The site on this target set a mixed chemical problem. Greasy strand and loop side chains lay beside charged residues of both signs, and between them ran polar backbone and serine hydroxyls. A binder had to cover the oily surface while still giving the charges and polar groups suitable partners. The target was a bacterial gamma-glutamylcyclotransferase AIG2-like domain-containing protein, and the binder was an antibody Fv. Every structure and every effect on binding described here was computed by a structure prediction model; none was measured.

Target: MSQKYYFAYGSNMDGEQMRNRCPGAEQVSVGMIEGWRFRINTRGVATIVPDNGGTVYGIIWRISKDEEQVLDCYEGVKMGLYTKRTMEVRLIGVPSLEAFLYLATDTQPGTPRPGYMEAIVAAAISNDFPSSYVQELRTWCTTDV

Starting design: VH: QVQLVQSGAEVKKPGSSVKVSCKASGGTFNSYTLSWVRQAPGQGLEWMGWIVRGLDLANYAQKFQGRVIITADESSNTAYMELNSLKSEDTAVYYCAKATLIENPDTGKVTIVTIAIWGQGTMVTVSS VL: DIVLTQTPLSLPVSLGDQASISCRSSQSLVDSKGDNDLHWYLQKPGQSPKLLIYKASNRLSGVPDRFSGSGSGTDFTLKISRVEAEDLGVYFCSQSLDTNRITFGAGTKLELK

Structure prediction before any mutation:
């Protein structure tokens, strides 16, 4: 099988963006990874970091190997902006699924790019992520002055 | 809040098939496991199987293996249960039920429950 | 398959009584996280089942605090401190430890004397 499972916890949770990048992508399920926490890094983009009390929610996509290569380019894997890792991702009501995900090499906290978190929060709400998690994501939104 | 709405009651002859639908409204349906559970008149609950939409994966109770087909139509937010080779003992109310995430309001802990939100049920009567 | 045995099968009460329903499992329902994968449902006459208690002891939002669940491993109890008319119906326990072979107890009918 040339298909792969991809766990998106950032902007690729937006279905429109994800299908523009990967036209054959199919959403499999909502998933979660315990022991990790969402973070915006100094480049203003999403990553996750280890945190015993944390949980990260995301979308599991089924994509082709060709589409994985496209994503690797978007994520700057060859430039070292993100690295890939395979993890067990818990599903809602069935056993875990192995999926790959992207981890930023820069894990220091920063300020999100304009409009970045709004898209992530909208995707989280539309997929019925827990309200406490949506509120956690909102803490990264830019504060007005 | 998700609501599961099932198709109407059916009367069938032995040896025929029935296909019951379950449509979700008010939330996302496609990301969560859906189960089918039946209840013969005056009897207990019997799990029939579940489906995960995106995995092309259904799992069936051994009793129904080979007679039940559970499917989903992603474009319409609708799942189906088809039961073949009907017998009089298949007379029952058929329920769909959805998995969900439950937040504890006091602790903030989130827990997965596989059989959490139930449809209203569909009566299927098999008589000759 | 994991067998769930409920006792009693019928529980006649007067309104205001305390009620207690037992569910015993043929094997431990403790999962790898230490949670008990045992849930309680109420089916009122003419209605679909509704979840009351999840993971042995957690009340679903909106369930009155007169309902409490307890137990661990193989022995579980649902208690109602003061039965009200709206509590009448059939109570089922269910296990989801094995998500490929979900099972239910036979039910306990809570009914007026």
């Amino acid at each position: 099988m040339s298909q792969k499972y991809y766990f998106a916890y950032g902007s690729n949770m937006d279905g429109e963006q994800m299908r523009n990048r990967c036209p054959g992508a199919e959403q499999v399920s909502v998933g979660m990874i315990e022991g990790w926490r969402f973070r915006i890094n100094t480049r203003g983009v999403a990553t996750i970091v280890p945190d015993n009390g944390g949980t990260v929610y995301g979308i599991i996509w089924r994509i082709s190997k060709d589409e994985e290569q496209v994503l690797d380019c978007y994520e700057g894997v060859k430039m070292g902006l993100y690295t890939k890792r395979t993890m067990e991702v818990r599903l809602i009501g069935v056993p875990s699924l192995e999926a790959f995900l992207y981890l930023a090499t820069d894990t220091q906290p920063g300020t999100p790019r304009p409009g970045y978190m709004e898209a992530i929060v909208a995707a989280a709400i539309s997929n019925d992520f827990p309200s406490s998690y949506v509120q956690e994501l909102r803490t990264w939104c830019t504060t007005d002055v | 809040q998700v609501q599961l709405v099932q198709s109407g009651a059916e009367v069938k002859k032995p040896g025929s098939s029935v296909k019951v639908s379950c449509k979700a409204s008010g939330g996302t349906f496609n990301s969560y496991t859906l189960s089918w559970v039946r209840q013969a008149p005056g009897q207990g609950l019997e799990w029939m199987g579940w489906i995960v939409r995106g995995l092309d994966l259904a799992n069936y109770a051994q009793k129904f293996q080979g007679r039940v087909i559970i499917t989903a139509d992603e474009s319409s937010n609708t799942a189906y249960m088809e039961l073949n080779s009907l017998k009089s003992e298949d007379t029952a109310v058929y329920y769909c039920a959805k998995a969900t995430l439950i937040e504890n309001p006091d602790t903030g802990k989130v827990t997965i429950v596989t059989i959490a939100i139930w449809g209203q049920g569909t009566m299927v009567t098999v008589s000759s | 398959d994991i067998v769930l045995t409920q006792t009693p099968l019928s529980l006649p009460v007067s309104l205001g009584d305390q009620a207690s329903i037992s569910c015993r499992s043929s094997q431990s329902l403790v999962d790898s996280k230490g949670d008990n994968d045992l849930h309680w449902y109420l089916q009122k006459p003419g209605q679909s089942p509704k979840l009351l208690i999840y993971k042995a002891s957690n009340r679903l939002s909106g369930v009155p605090d007169r309902f409490s669940g307890s137990g661990s491993g193989t022995d579980f109890t649902l208690k109602i401190s003061r039965v009200e008319a709206e509590d009448l119906g059939v109570y089922f326990c269910s296990q989801s430890l094995d998500t490929n072979r979900i099972t239910f107890g036979a039910g306990t009918k809570l009914e007026l004397k």

Numbering runs sequentially along each chain. On the target, V28, S29, V30 and M32 lay on strands, with the loop L91 to P95 nearby. E34, R62 and R90 supplied the charges, and P130, S131 and S132 formed a further patch. In the starting design, the first two heavy-chain loops (CDR-H1 and CDR-H2) covered the strands and the 91–95 loop, CDR-H3 reached P130 and the serines, and VL K33 paired with E34.

## Trial 1: VH V52F, VH G54S, VL T99V

This trial combined two CDR-H2 edits, V52F and G54S, with T99V in CDR-L3. Together they were predicted to improve binding, and all three were carried forward. VH V52 had touched only V94 of the target, whereas F52 also reached S29 and L91. S54 kept the backbone hydrogen bond to R62 and added a side-chain bond to the backbone of V28. VL V99 made only slight contact with G93. The broader aromatic surface of F52 probably suited this greasy patch, but the edits were not separated.

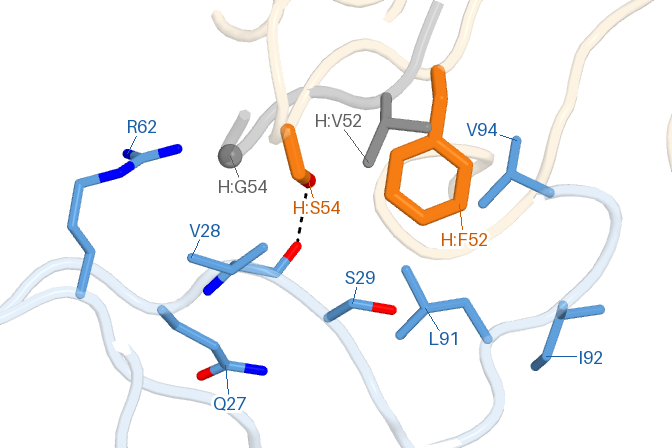
Close-up of VH V52F and G54S, with old side chains in gray, new ones in orange, and target residues Q27, V28, S29, R62, L91, I92 and V94 in blue. In every panel, a dashed line is a polar contact in that particular model; a bond that most other predictions lack is treated as absent in the text.

## Trial 2: VH S54G

The single edit S54G returned this CDR-H2 position to glycine. Predicted binding was stronger, and G54 joined the running best. The serine's hydrogen bond to the backbone of V28 and its contact with that residue both disappeared, while the backbone bond to R62 stayed. The contacts therefore do not explain the gain. The result does suggest that G54S had not been the source of the improvement in Trial 1.

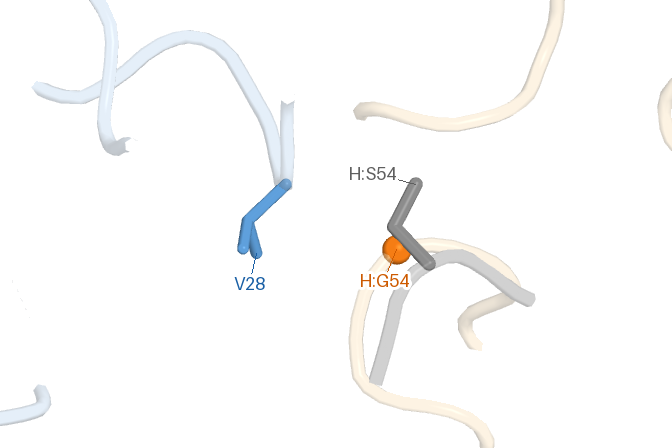
Close-up of VH S54G, with target residue V28.

## Trial 3: VH F52T, VH L57E, VH T100V

Here F52T and L57E in CDR-H2 were joined by T100V in CDR-H3. The set was computed to be strongly unfavorable, and the running best was kept. F52 had covered S29, L91 and V94; T52 only grazed V28, S29 and V94. Position 57 had no steady target contact before or after, and position 100 stayed at the fringe of I92. A new salt bridge between VH D56 and target R62 did not rescue the design. Loss of the large aromatic side chain is the likeliest cause, though the trial did not isolate it.

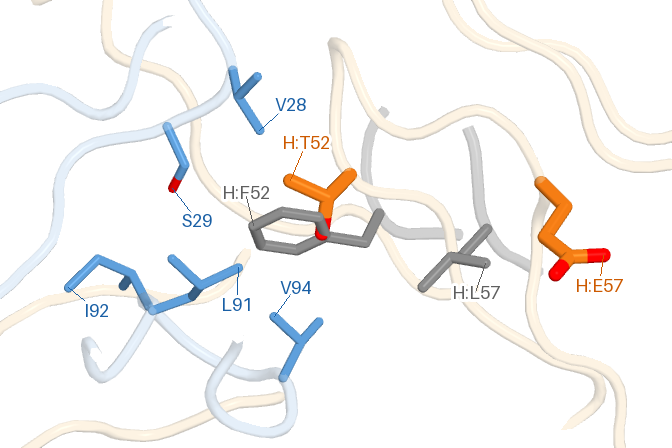
Close-up of VH F52T and L57E, with target residues V28, S29, L91, I92 and V94.

## Trial 4: VH T111S

T111S trimmed a methyl group from a CDR-H3 side chain. It was expected to leave affinity about the same, so T111 stayed. Neither threonine nor serine held a steady contact with the target, which probably accounts for the flat result. VH L101 gained contact with target M32 in this model, without any clear benefit.

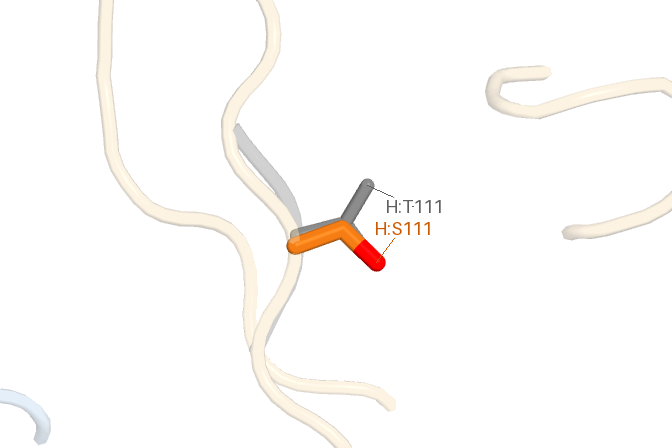
Close-up of VH T111S, where no target residue was near enough to be drawn.

## Trial 5: VH T33S, VH V110A

T33S in CDR-H1 was paired with V110A in CDR-H3. The pair was predicted to improve binding, and both edits were carried forward. S33 kept the backbone-to-backbone hydrogen bond with target I92 and its contact with G93, and its side chain gained a hydrogen bond to the backbone of G93. A110 still rested against P130 despite being smaller. Elsewhere, VH A99 met I92, L101 met M32, and the backbone of G108 bonded to S132. The smaller side chains may have allowed a closer fit, but their separate shares are unknown.

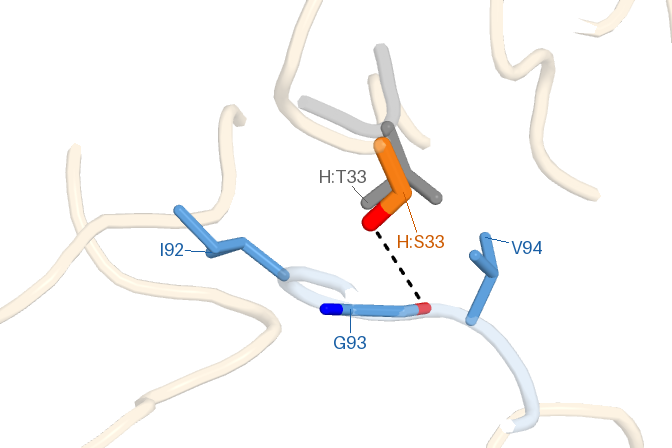
Close-up of VH T33S, with target residues I92, G93 and V94.

## Trial 6: VH T111D

T111D placed a negative charge at the CDR-H3 position already tested with serine. Predicted binding was essentially unchanged, and T111 was retained. Like threonine and serine, aspartate had no steady target contact. The position probably lay too far from the target for its chemistry to matter much.

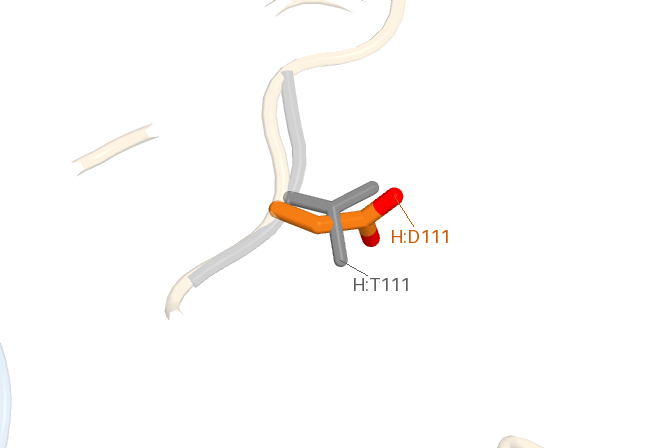
Close-up of VH T111D, where no target residue was near enough to be drawn.

## Trial 7: VH Y32M, VL K33G

Y32M in CDR-H1 was tried with K33G in CDR-L1. The pair was predicted to impair binding severely, so Y32 and K33 remained. VH Y32 had lain against target I92, and M32 held no steady contact. VL K33 had formed a salt bridge with E34 and touched R90, although R90 carries the same charge; G33 did none of this. The backbone bond between VH S33 and I92 was lost as well. Losing an aromatic contact and a charge pair together plausibly explains the size of the drop, but not which loss mattered more.

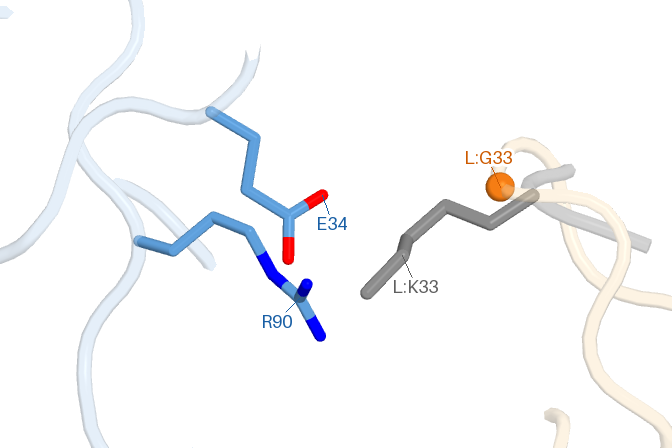
Close-up of VL K33G, with target residues E34 and R90.

## Trial 8: VH T100P, VH E103M, VH T114S

All three edits, T100P, E103M and T114S, fell in CDR-H3. The combination was computed to be far less favorable than the running best, which was left unchanged. E103 had bonded to the side chains and backbone of target S131 and S132, T114 had touched G93, and T100 had only skimmed I92. The variant's placement on the target was too uncertain for its new contacts to be read. Methionine cannot replace glutamate's charge or its hydrogen bonds, which may have contributed, but the stiff proline could have disturbed the loop too.

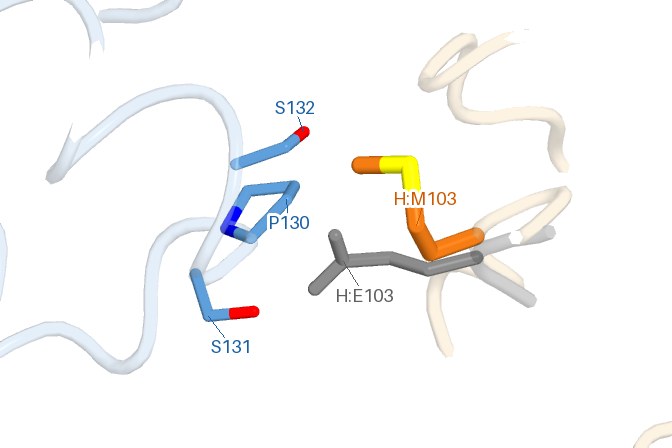
Close-up of VH E103M, with target residues P130, S131 and S132.

## Trial 9: VH N30D, VH S31G, VL K33R

N30D and S31G changed CDR-H1, while K33R changed CDR-L1. Overall, the set was predicted to bind about as well as the running best, and none of it was adopted. D30 lost a slight contact with target V28 and S29. G31 gave up the side-chain hydrogen bond to the backbone of V30 and kept only light contact nearby. VL R33 preserved the salt bridge with E34 and the contact with R90. Arginine probably served here because it keeps lysine's positive charge, though effects within the set could have offset one another.

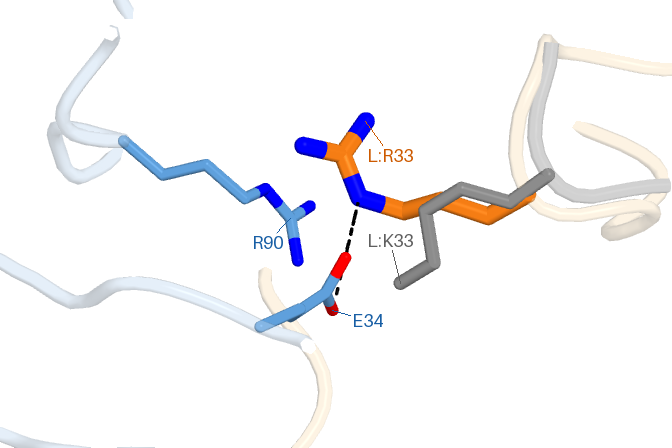
Close-up of VL K33R, with target residues E34 and R90.

## Trial 10: VH G54M, VH E103R, VH I112M

G54M in CDR-H2 was combined with E103R and I112M in CDR-H3. Affinity was expected to fall sharply, and the running best stood. Before the edits, the backbone of G54 bonded to target R62, E103 bonded to S131 and S132, and I112 covered M32 and I92. No trustworthy placement was predicted for the variant, so its contacts cannot be compared. Reversing the charge at 103 and adding bulk at 54 are both plausible causes, and the trial cannot choose between them.

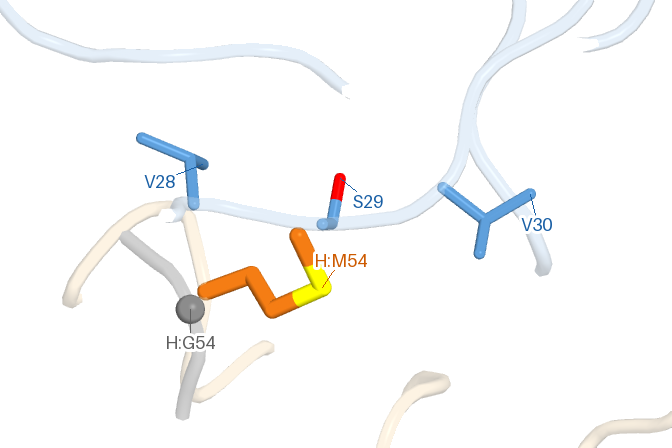
Close-up of VH G54M, with the variant laid onto the earlier design's pose and target residues V28, S29 and V30.

## Trial 11: VH T100G

T100G removed the whole side chain at this CDR-H3 position. The edit made no real difference to predicted binding, and T100 was kept. Both threonine and glycine made only marginal contact with target I92. So little of the side chain was engaged that its loss probably cost little.

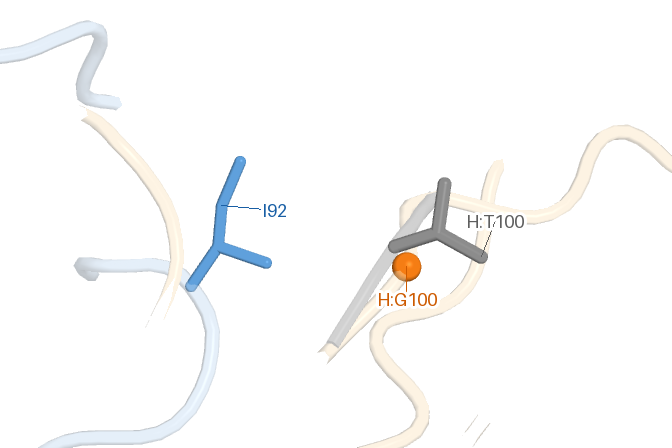
Close-up of VH T100G, with target residue I92.

## Trial 12: VH E103Y

E103Y, also in CDR-H3, was tested alone. Predicted binding was weaker, and E103 stayed in place. The glutamate had touched P130 and S131 and formed hydrogen bonds to both the side chains and the backbone of S131 and S132. Y103 rested only on S132, and the backbone bond from VH G108 to S132 disappeared. The likely reason is that tyrosine's hydroxyl did not replace the hydrogen bonds made by the charged carboxylate.

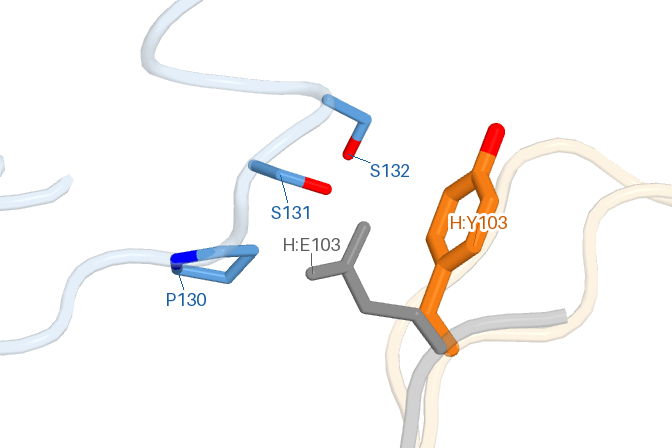
Close-up of VH E103Y, with target residues P130, S131 and S132.

## Trial 13: VH T114S

T114S shortened a side chain near the end of CDR-H3. It was computed to be neutral, and T114 remained. The threonine had rested on target G93, and the serine kept only a light touch there. The methyl group it lost probably contributed little.

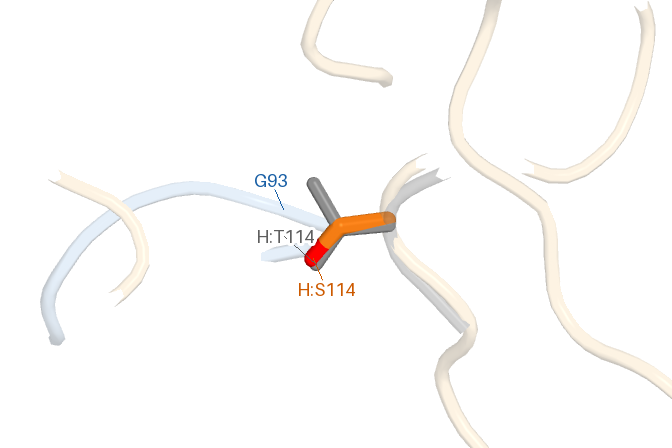
Close-up of VH T114S, with target residue G93.

## Trial 14: VH S31V, VH W50F

S31V in CDR-H1 was joined by W50F in CDR-H2. The pair was predicted to impair binding, and neither edit was kept. V31 still covered target S29 and V30 but lost the side-chain hydrogen bond to the backbone of V30. F50 remained against V94, as W50 had been. The same hydrogen bond was lost with S31G at no net cost, so its loss alone is a weak explanation. Tryptophan's larger aromatic surface may have mattered, but this was not isolated.

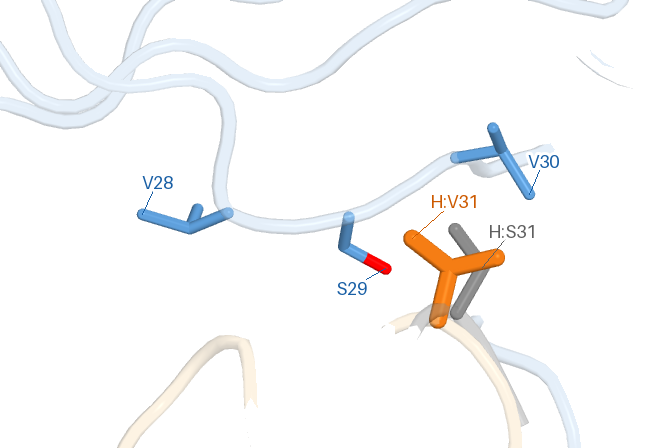
Close-up of VH S31V, with target residues V28, S29 and V30.

## Trial 15: VH S33T, VL V99Y

S33T in CDR-H1 was tried with V99Y in CDR-L3. Together they were expected to reduce affinity, so S33 and V99 were retained. T33 kept its backbone bond to target I92 but lost the side-chain bond to the backbone of G93. VL Y99 met the same residues as V99, namely G93, V94 and P95, while VL K33 lost some contact with E34. The missing hydrogen bond at 33 may explain part of the loss; tyrosine's extra bulk cannot be excluded.

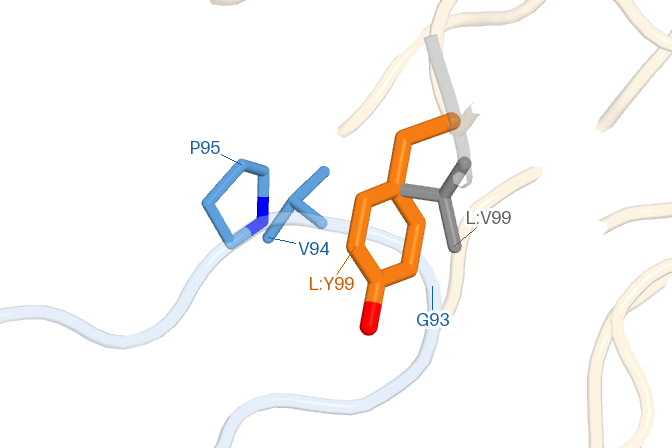
Close-up of VL V99Y, with target residues G93, V94 and P95.

## What this target wants from a binder

The best design was the one reached in Trial 5. It differed from the start by VH T33S, V52F and V110A and VL T99V, and its predicted binding was far stronger.

Final design: VH: QVQLVQSGAEVKKPGSSVKVSCKASGGTFNSYSLSWVRQAPGQGLEWMGWIFRGLDLANYAQKFQGRVIITADESSNTAYMELNSLKSEDTAVYYCAKATLIENPDTGKATIVTIAIWGQGTMVTVSS VL: DIVLTQTPLSLPVSLGDQASISCRSSQSLVDSKGDNDLHWYLQKPGQSPKLLIYKASNRLSGVPDRFSGSGSGTDFTLKISRVEAEDLGVYFCSQSLDVNRITFGAGTKLELK

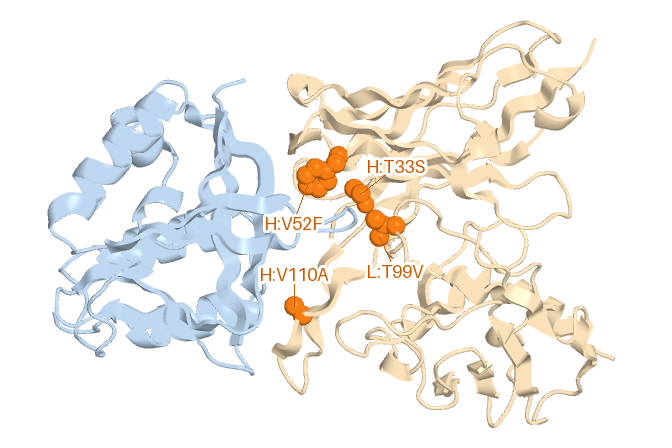
The whole final complex, with the target in pale blue, the binder in pale orange, and side chains that differ from the start shown as orange spheres.

The predictions favor aromatic cover over the target's greasy strand and loop surface. VH F52 spans S29, L91 and V94, and two combined trials support a large aromatic there. Y32 against I92 and W50 against V94 also appear worth keeping, though neither was tested alone.

At VH 103, glutamate is the clearest polar requirement. Tyrosine alone weakened predicted binding, and the sets containing methionine or arginine did much worse. VL 33 seems to want a positive charge facing E34: arginine was tolerated within a set, while glycine featured in a severe loss.

Small residues suit the tighter positions. Glycine at VH 54 was favored over serine in a direct test, and serine at VH 33 over threonine in two combined trials. Alanine at VH 110 came with a gain, but its own effect is unknown.

VH 100, 111 and 114 tolerated the single edits tried, so they offer room for change but little evident leverage. The predictions advise against stripping aromatics from the greasy patch, removing the charge at VH 103 or VL 33, and adding bulk at VH 54, with the last resting on one combined trial.